Side-chain replacements in a minibinder against CheW

The target is the chemotaxis protein CheW from Desulfosarcina.

Target sequence: MKPTNSAKHAAFSEYATFYLKDALCGIALDAIQEINKPSDLTIVPQAPDYVMGIVNLRGKIVTVIDTGKRLGLNPIDAGEKMRTIIVNDGDESVGLMVDQIANVIKIEPDGTEAPPANIGKVPGRCFDAVYKTEDRLVGLLSLDSLVQR

Starting binder sequence: GLEELLDIFEEEIKDASGPQEAYLVIILAVKKFKENFKDDEELKKEFVKELAAILKKYGYDISKDELYKLFN

Structure prediction before any mutation:
């Protein structure tokens, strides 16, 4: 029996997509609180090297990570298009630095596939699934891999 | 309140690098409105009016009718 959270569910799922270098990645819109331009961060001594710092976002402490480094990739390139995506992690929030925001996409319930062993340099286990567009593969990220493990 | 949501929206839309980012910012603002004010049609009307005004201020030509569609 295939695992299904909602059998016969016809609704599309929406994903924000973004680049990590030349790799197109996606996160479910439901997980996203907001996006910000990079701002001054408070350095966290002795944190893992992918932790860029913390910011106080309207009374809530948000840890900001370099998503490239977190996934074992080259660091995010500093640039005008770099953004931080604020995502929910239970009662906490985490900021994910990414190279550039791309399109919002709608994914049909049957439109995803199991991740391959790799998408470029990124191990497939980082992804919940993949979605194939006409032009390219979109790796749908596992938030557990980014924020907890 | 509604003023805070609109202030945050304006900050984000001012910094948006183009239509792709702007669209995401709009969707997230609508999501936040639904989460905080979901039963108030008069506030929704005011919110859509203010979103359209802010979007026009920053060069995005998106009508109130198009914005209302995002609540469906």
């Amino acid at each position: 029996m295939k695992p299904t959270n909602s059998a016969k569910h016809a609704a599309f799922s929406e994903y924000a997509t973004f680049y990590l270098k030349d790799a197109l990645c996606g996160i479910a819109l439901d997980a996203i609180q907001e996006i910000n331009k990079p701002s001054d961060l408070t350095i966290v001594p002795q944190a893992p090297d992918y932790v860029m710092g913390i910011v106080n976002l309207r009374g809530k402490i948000v840890t900001v990570i370099d998503t490239g480094k977190r996934l074992g990739l080259n660091p995010i390139d500093a640039g005008e298009k770099m953004r931080t995506i604020i995502v929910n992690d239970g009662d906490e929030s985490v900021g994910l630095m990414v190279d550039q925001i791309a399109n919002v996409i709608k994914i049909e319930p049957d439109g995803t596939e199991a991740p391959p062993a790799n998408i470029g340099k990124v191990p497939g286990r980082c992804f919940d699934a993949v979605y194939k567009t006409e032009d390219r593969l979109v790796g749908l990220l596992s938030l557990d891999s980014l924020v907890q493990r | 309140g509604l003023e805070e949501l609109l202030d945050i929206f304006e900050e984000e839309i001012k910094d948006a690098s183009g239509p792709q980012e702007a669209y995401l910012v709009i969707i997230l603002a609508v999501k936040k409105f639904k989460e905080n004010f979901k039963d108030d049609e008069e506030l929704k009307k005011e919110f859509v009016k203010e979103l359209a005004a802010i979007l026009k201020k920053y060069g995005y030509d998106i009508s109130k009718d198009e914005l209302y569609k995002l609540f469906n």

All structures and binding outcomes described here are computed, and none has been checked by experiment.

Step 1. E12M+I27A gives a better predicted binder than the starting design. On binder helix 1, Glu12 lies near the like-charged target Glu34, whereas Met12 rests against Glu34 and Ile35, plausibly exchanging repulsion for packing. On helix 2, Ala27 gives up most of the contact that Ile27 makes with target Leu29 and Val104. The two effects are not separated, and the variant becomes the working design.

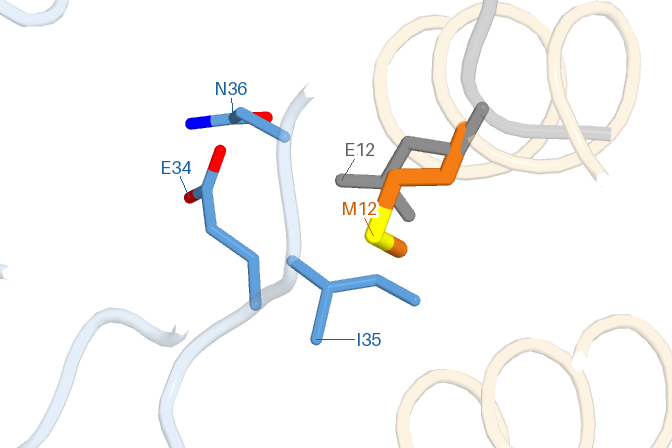
E12M beside target Glu34, Ile35 and Asn36, with the old side chain in gray, the new one in orange and target residues in blue. Only one of the repeated predictions is pictured each time, with dashes for its possible hydrogen bonds; the description keeps to bonds found in a majority of the models.

Step 2. With Q20Y+E21L, predicted binding is far weaker. In the working design, helix 2 residue Gln20 hydrogen-bonds to target Asn103, and its neighbor Glu21 forms a salt bridge with target Arg83. Leucine cannot supply that charge, which may contribute, but the variant cannot be placed reliably on the target and its contacts are unknown. Neither replacement is kept.

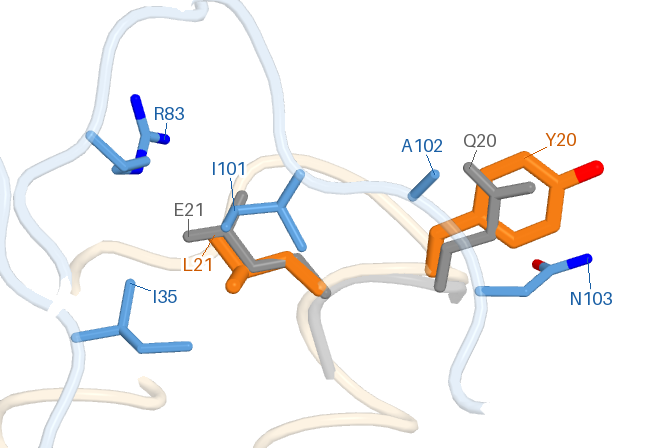
Q20Y+E21L with target Arg83, Ala102 and Asn103.

Step 3. D15T+E21Y is predicted to destabilize the complex greatly. On helix 1, Thr15 preserves the contact of Asp15 with target Lys37 and its backbone hydrogen bond to Arg83. Binder Tyr21 still reaches Arg83, but a neutral hydrogen bond takes the place of the salt bridge, and binder Gln20 loses its bond to target Asn103. The missing charge pair is a likely cause, and the working design stands.

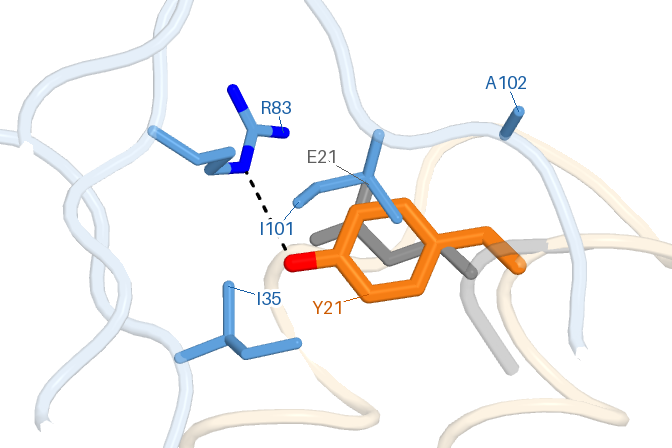
E21Y among target Ile35, Arg83 and Ile101.

Step 4. The modelled interaction gets stronger with Q20E+L24T. On helix 2, Leu24 makes nonpolar contacts with target Ala16, Ile35, Ile101 and Val104. The smaller Thr24 stays against Ala16 and Ile101 and adds hydrogen bonds to the backbone of Ala102 and Val104, suggesting that a hydroxyl suits this target strand. Binder Glu20 remains beside target Ala102 and Asn103, although without the hydrogen bond of Gln20. Both replacements are carried forward.

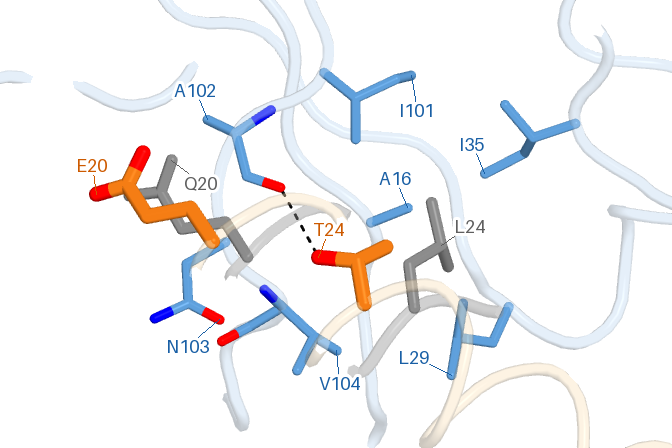
Q20E+L24T with target Ala16 and the stretch from Ile101 to Val104.

Step 5. E3Q+K32H leaves predicted binding essentially unchanged. Position 3, on helix 1, has no persistent contact with the target in either form. On helix 2, His32 lies against target Gln33 as Lys32 does, while its hydrogen bond moves from the backbone of Ile32 to that of Gln33. Binder Lys31 trades a salt bridge with target Asp30 for bonds to the nearby backbone. These exchanges appear to balance, and the variant is not adopted.

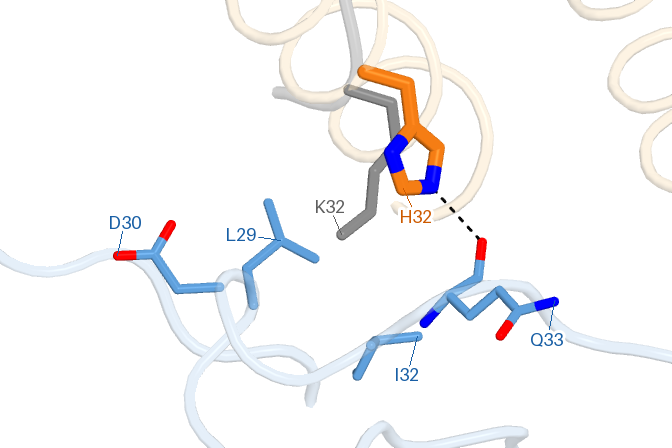
K32H near target Asp30, Ile32 and Gln33.

Step 6. Y23N+K32H is superior by the score. On helix 2, Tyr23 only grazes target Asn103 and Val104, whereas the compact amide of Asn23 contacts Asn103 and hydrogen-bonds to it. Binder His32 bonds to the backbone of both target Ile32 and Gln33, and binder Lys31 again swaps its salt bridge for backbone bonds. Because K32H brings no gain in step 5, Y23N is the likelier contributor. Both enter the working design.

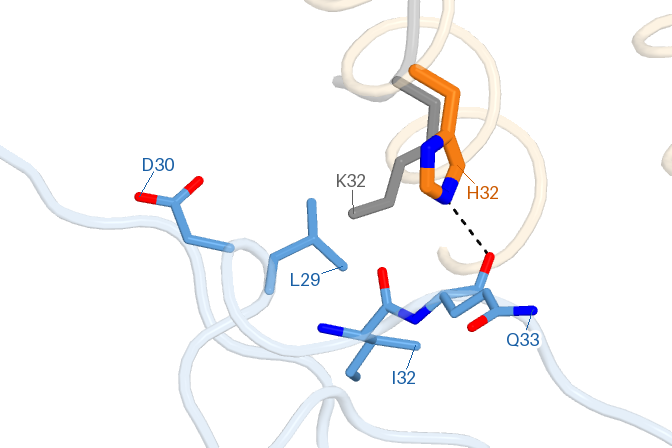
K32H with target Leu29, Asp30, Ile32 and Gln33.

Step 7. E20H+N23H yields a poorer predicted binder. His20 lies against target Ala102 and Asn103 just as binder Glu20 does, but His23 makes only glancing contact and lacks the hydrogen bond to Asn103. This fits a useful role for binder Asn23, although removal of the charge at position 20 may also count. The pair is set aside.

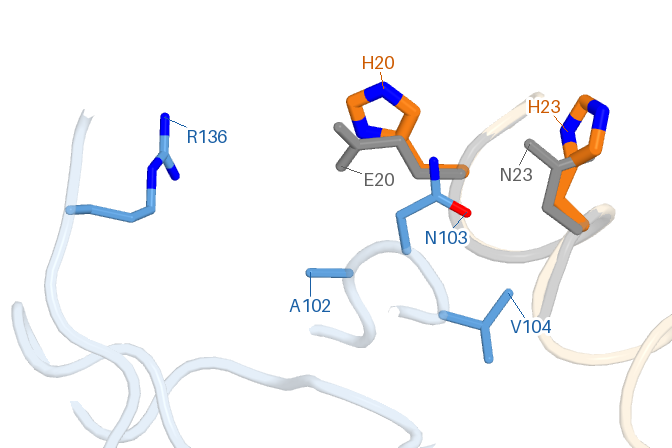
E20H+N23H beside target Ala102, Asn103 and Val104.

Step 8. With K31Y+H32Q, the modelled interaction is about as strong as before. On helix 2, Tyr31 covers target Leu29 and Asp30 without the backbone hydrogen bonds of Lys31. Binder Gln32 retains the bonds to the backbone of target Ile32 and Gln33, with less packing. Both positions seem to tolerate some change, and the working design keeps Lys31 and His32.

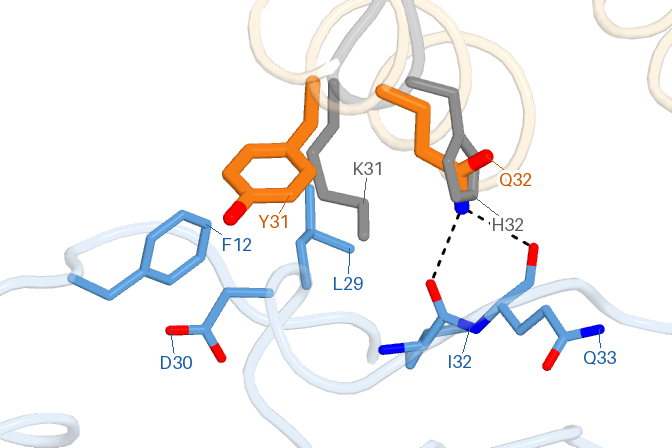
K31Y+H32Q with target Leu29, Asp30, Ile32 and Gln33.

Step 9. Predicted binding is much weaker for E20N+E21D. Binder Asp21 still forms a salt bridge with target Arg83, but the shorter side chain loses the packing of Glu21 against Arg83 and Ile101. Binder Asn20 and Asn23 both lack contact with target Asn103. A negative charge at position 21 therefore does not ensure a good outcome, and side-chain reach may matter at either replaced position. Both glutamates stay.

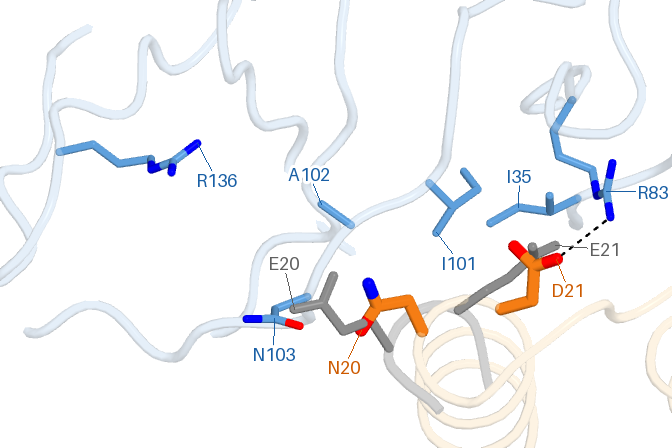
E20N+E21D near target Arg83, Ile101, Ala102 and Asn103.

Step 10. E20H+T24M is far inferior by the score. Binder Met24 spreads over target Ala16, Ile35, Ile101, Asn103 and Val104 but forfeits the backbone hydrogen bonds of Thr24. Binder His20 gains a bond to Asn103 as Asn23 loses its own. Broader nonpolar contact apparently fails to offset the polar losses, though His20 may share responsibility. The working design is unchanged.

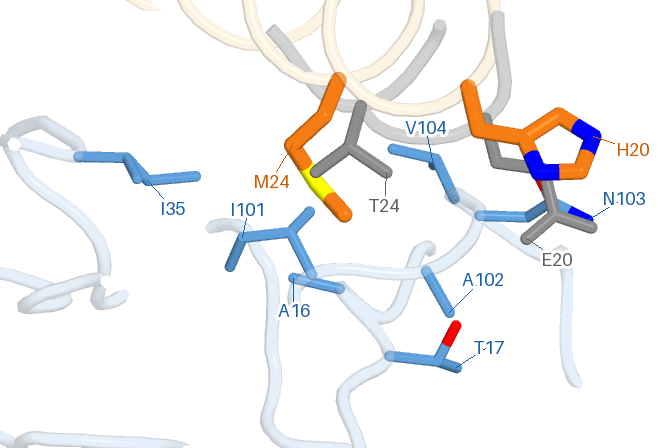
E20H+T24M with target Ala16, Ile35 and Ile101 through Val104.

Step 11. T24V+L28Y makes a much poorer predicted binder. Val24 resembles threonine in shape but has no hydroxyl, and the bonds to the target backbone disappear. On helix 2, Leu28 fits against target Leu29, Ile32 and Glu34, while the bulkier Tyr28 leaves these for Gln33. Binder Asn23 also parts from target Asn103. Either replacement could account for the decline, and neither is retained.

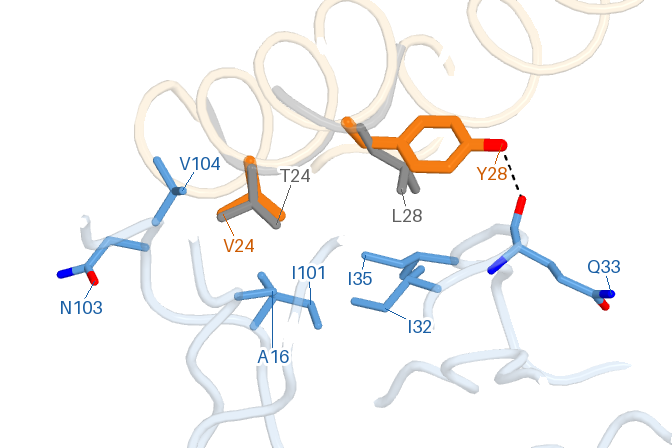
T24V+L28Y among target Ile32, Gln33, Ile101 and Val104.

Step 12. The modelled interaction gets far weaker with M12H+E21L. Binder His12 hydrogen-bonds to target Glu34 and Asn36 but loses the contact of Met12 with Ile35. Binder Leu21 lies against target Arg83 and Ile101, as glutamate does, without the salt bridge, and binder Asn23 loses its partner. Read alongside step 9, this suggests that position 21 needs charge and packing together. The variant is dropped.

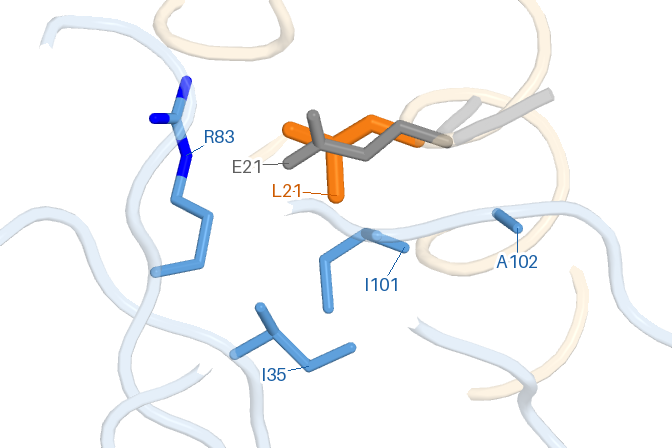
E21L beside target Ile35, Arg83 and Ile101.

Step 13. M12W+L28I is predicted to destabilize the complex. Despite its size, binder Trp12 contacts only target Glu34, whereas Met12 also reaches Ile35. Binder Ile28 keeps target Ile32 and picks up Ile35, but leaves Leu29 and Glu34, and binder Lys31 loses its bond to the backbone of target Asp30. Both positions remain hydrophobic, so shape is the probable difficulty. Met12 and Leu28 stay in place.

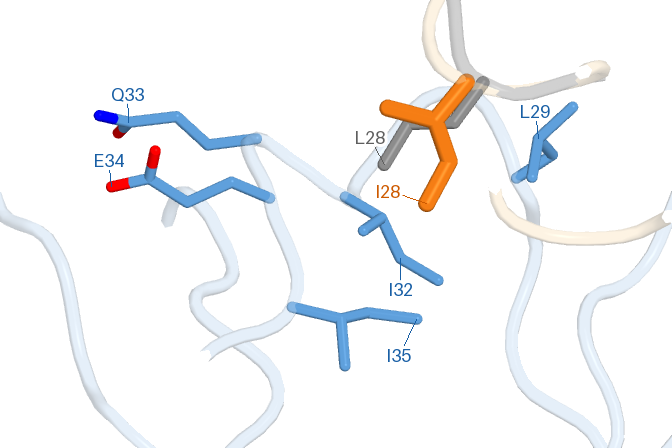
L28I with target Leu29, Ile32, Glu34 and Ile35.

Step 14. For E21M+H32L, predicted binding is far weaker. Nonpolar side chains replace the carboxylate that pairs with target Arg83 and the histidine that bonds to the backbone of target Ile32 and Gln33. No dependable arrangement of the complex emerges, so any link to these polar interactions is an inference from the working design, which is retained.

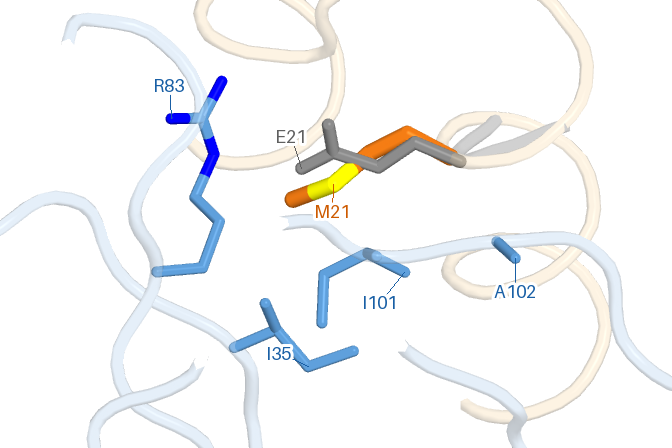
E21M near target Arg83 and Ile101, with the variant superimposed on the pose of the working design.

Step 15. D15E+E21Q is markedly inferior by the score. Binder Asp15 engages target Lys37 and Arg83, but Glu15 finds no lasting partner. Binder Gln21, similar to glutamate in size but neutral, leaves target Arg83 and Ile101 and only brushes Asn103 and Val104. The binder appears to shift once both links to Arg83 are gone. Neither replacement is carried forward.

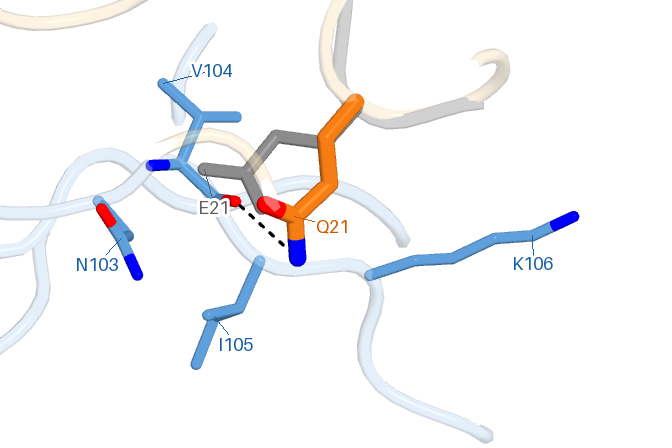
E21Q near target Asn103, Val104, Ile105 and Lys106, with the earlier binder superimposed on the new pose.

Step 16. L28E+K31R is predicted to destabilize the complex severely. In the working design, Leu28 meets the nonpolar target residues Leu29 and Ile32, while Lys31 lies over Leu29 and Asp30. Burying a carboxylate at position 28 would probably cost more than exchanging one basic residue for another at position 31. The placement of the variant is too uncertain to confirm this, and it is discarded.

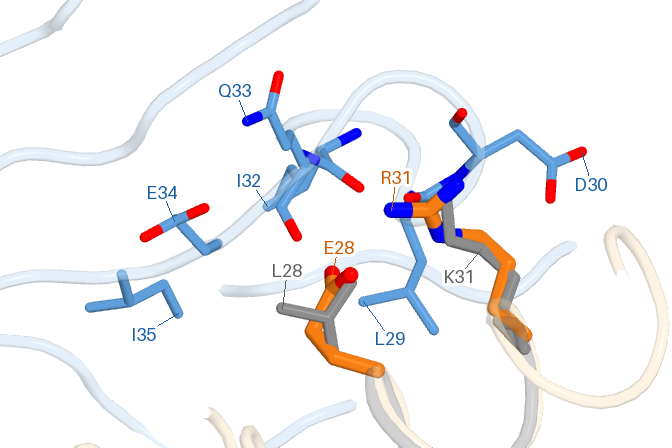
L28E+K31R near target Leu29, Asp30, Ile32 and Glu34, with the variant overlaid on the pose of the working design.

Step 17. M12E+T24L, which restores two starting residues, gives a poorer predicted binder. Glu12 gains a hydrogen bond to the backbone of target Ile35 but again sits near the negative Glu34. Binder Leu24 recovers its broad nonpolar contact at the expense of the threonine hydrogen bonds, and binder Asn23 separates from target Asn103. The result agrees with steps 1 and 4 without isolating either position, and the working design stands.

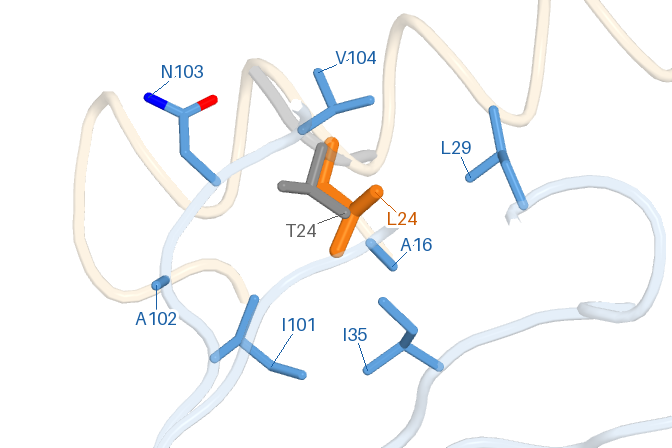
T24L among target Ala16, Ile35, Ile101 and Val104.

The best design overall is the one reached in step 6, carrying E12M+Q20E+Y23N+L24T+I27A+K32H. It is a far better predicted binder than the starting design, and its interface is modelled with confidence.

Final binder sequence: GLEELLDIFEEMIKDASGPEEANTVIALAVKHFKENFKDDEELKKEFVKELAAILKKYGYDISKDELYKLFN

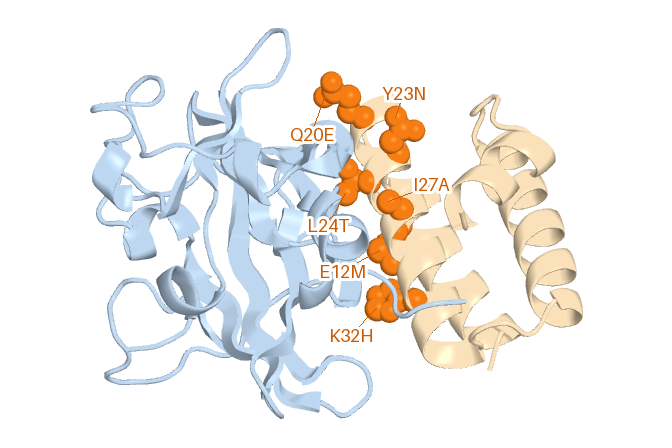
The whole final complex, with the target in pale blue, the binder in pale orange and side chains that differ from the start as orange spheres.

Against CheW, the predictions favor a helix that combines closely fitted packing with hydrogen bonds to the backbone of the target strands. Because replacements come in pairs, the preferences of single positions are inferred. The most consistent is for glutamate at binder position 21, which pairs with target Arg83 and reaches Ile101, since every variant lacking it has much weaker predicted binding. Nearby, compact polar residues are favored, with binder Thr24 bonding to the backbone of target Ala102 and Val104, and binder Asn23, accompanied by Glu20, meeting target Asn103. Leucine suits position 28, against target Leu29 and Ile32. On helix 1, the predictions favor an uncharged, flexible Met12 over target Glu34 and Ile35, and retain Asp15 beside target Lys37 and Arg83.

There is more latitude at binder position 27, where alanine suffices, at 31, which accepts lysine or tyrosine, and at 32, where lysine, histidine and glutamine can all bond to the target backbone. The predictions argue against neutralizing or shortening Glu21, making position 24 purely hydrophobic, placing an aromatic ring at 23, putting an acid at 12 or 28, and exchanging Leu28 for a bulkier or differently branched side chain.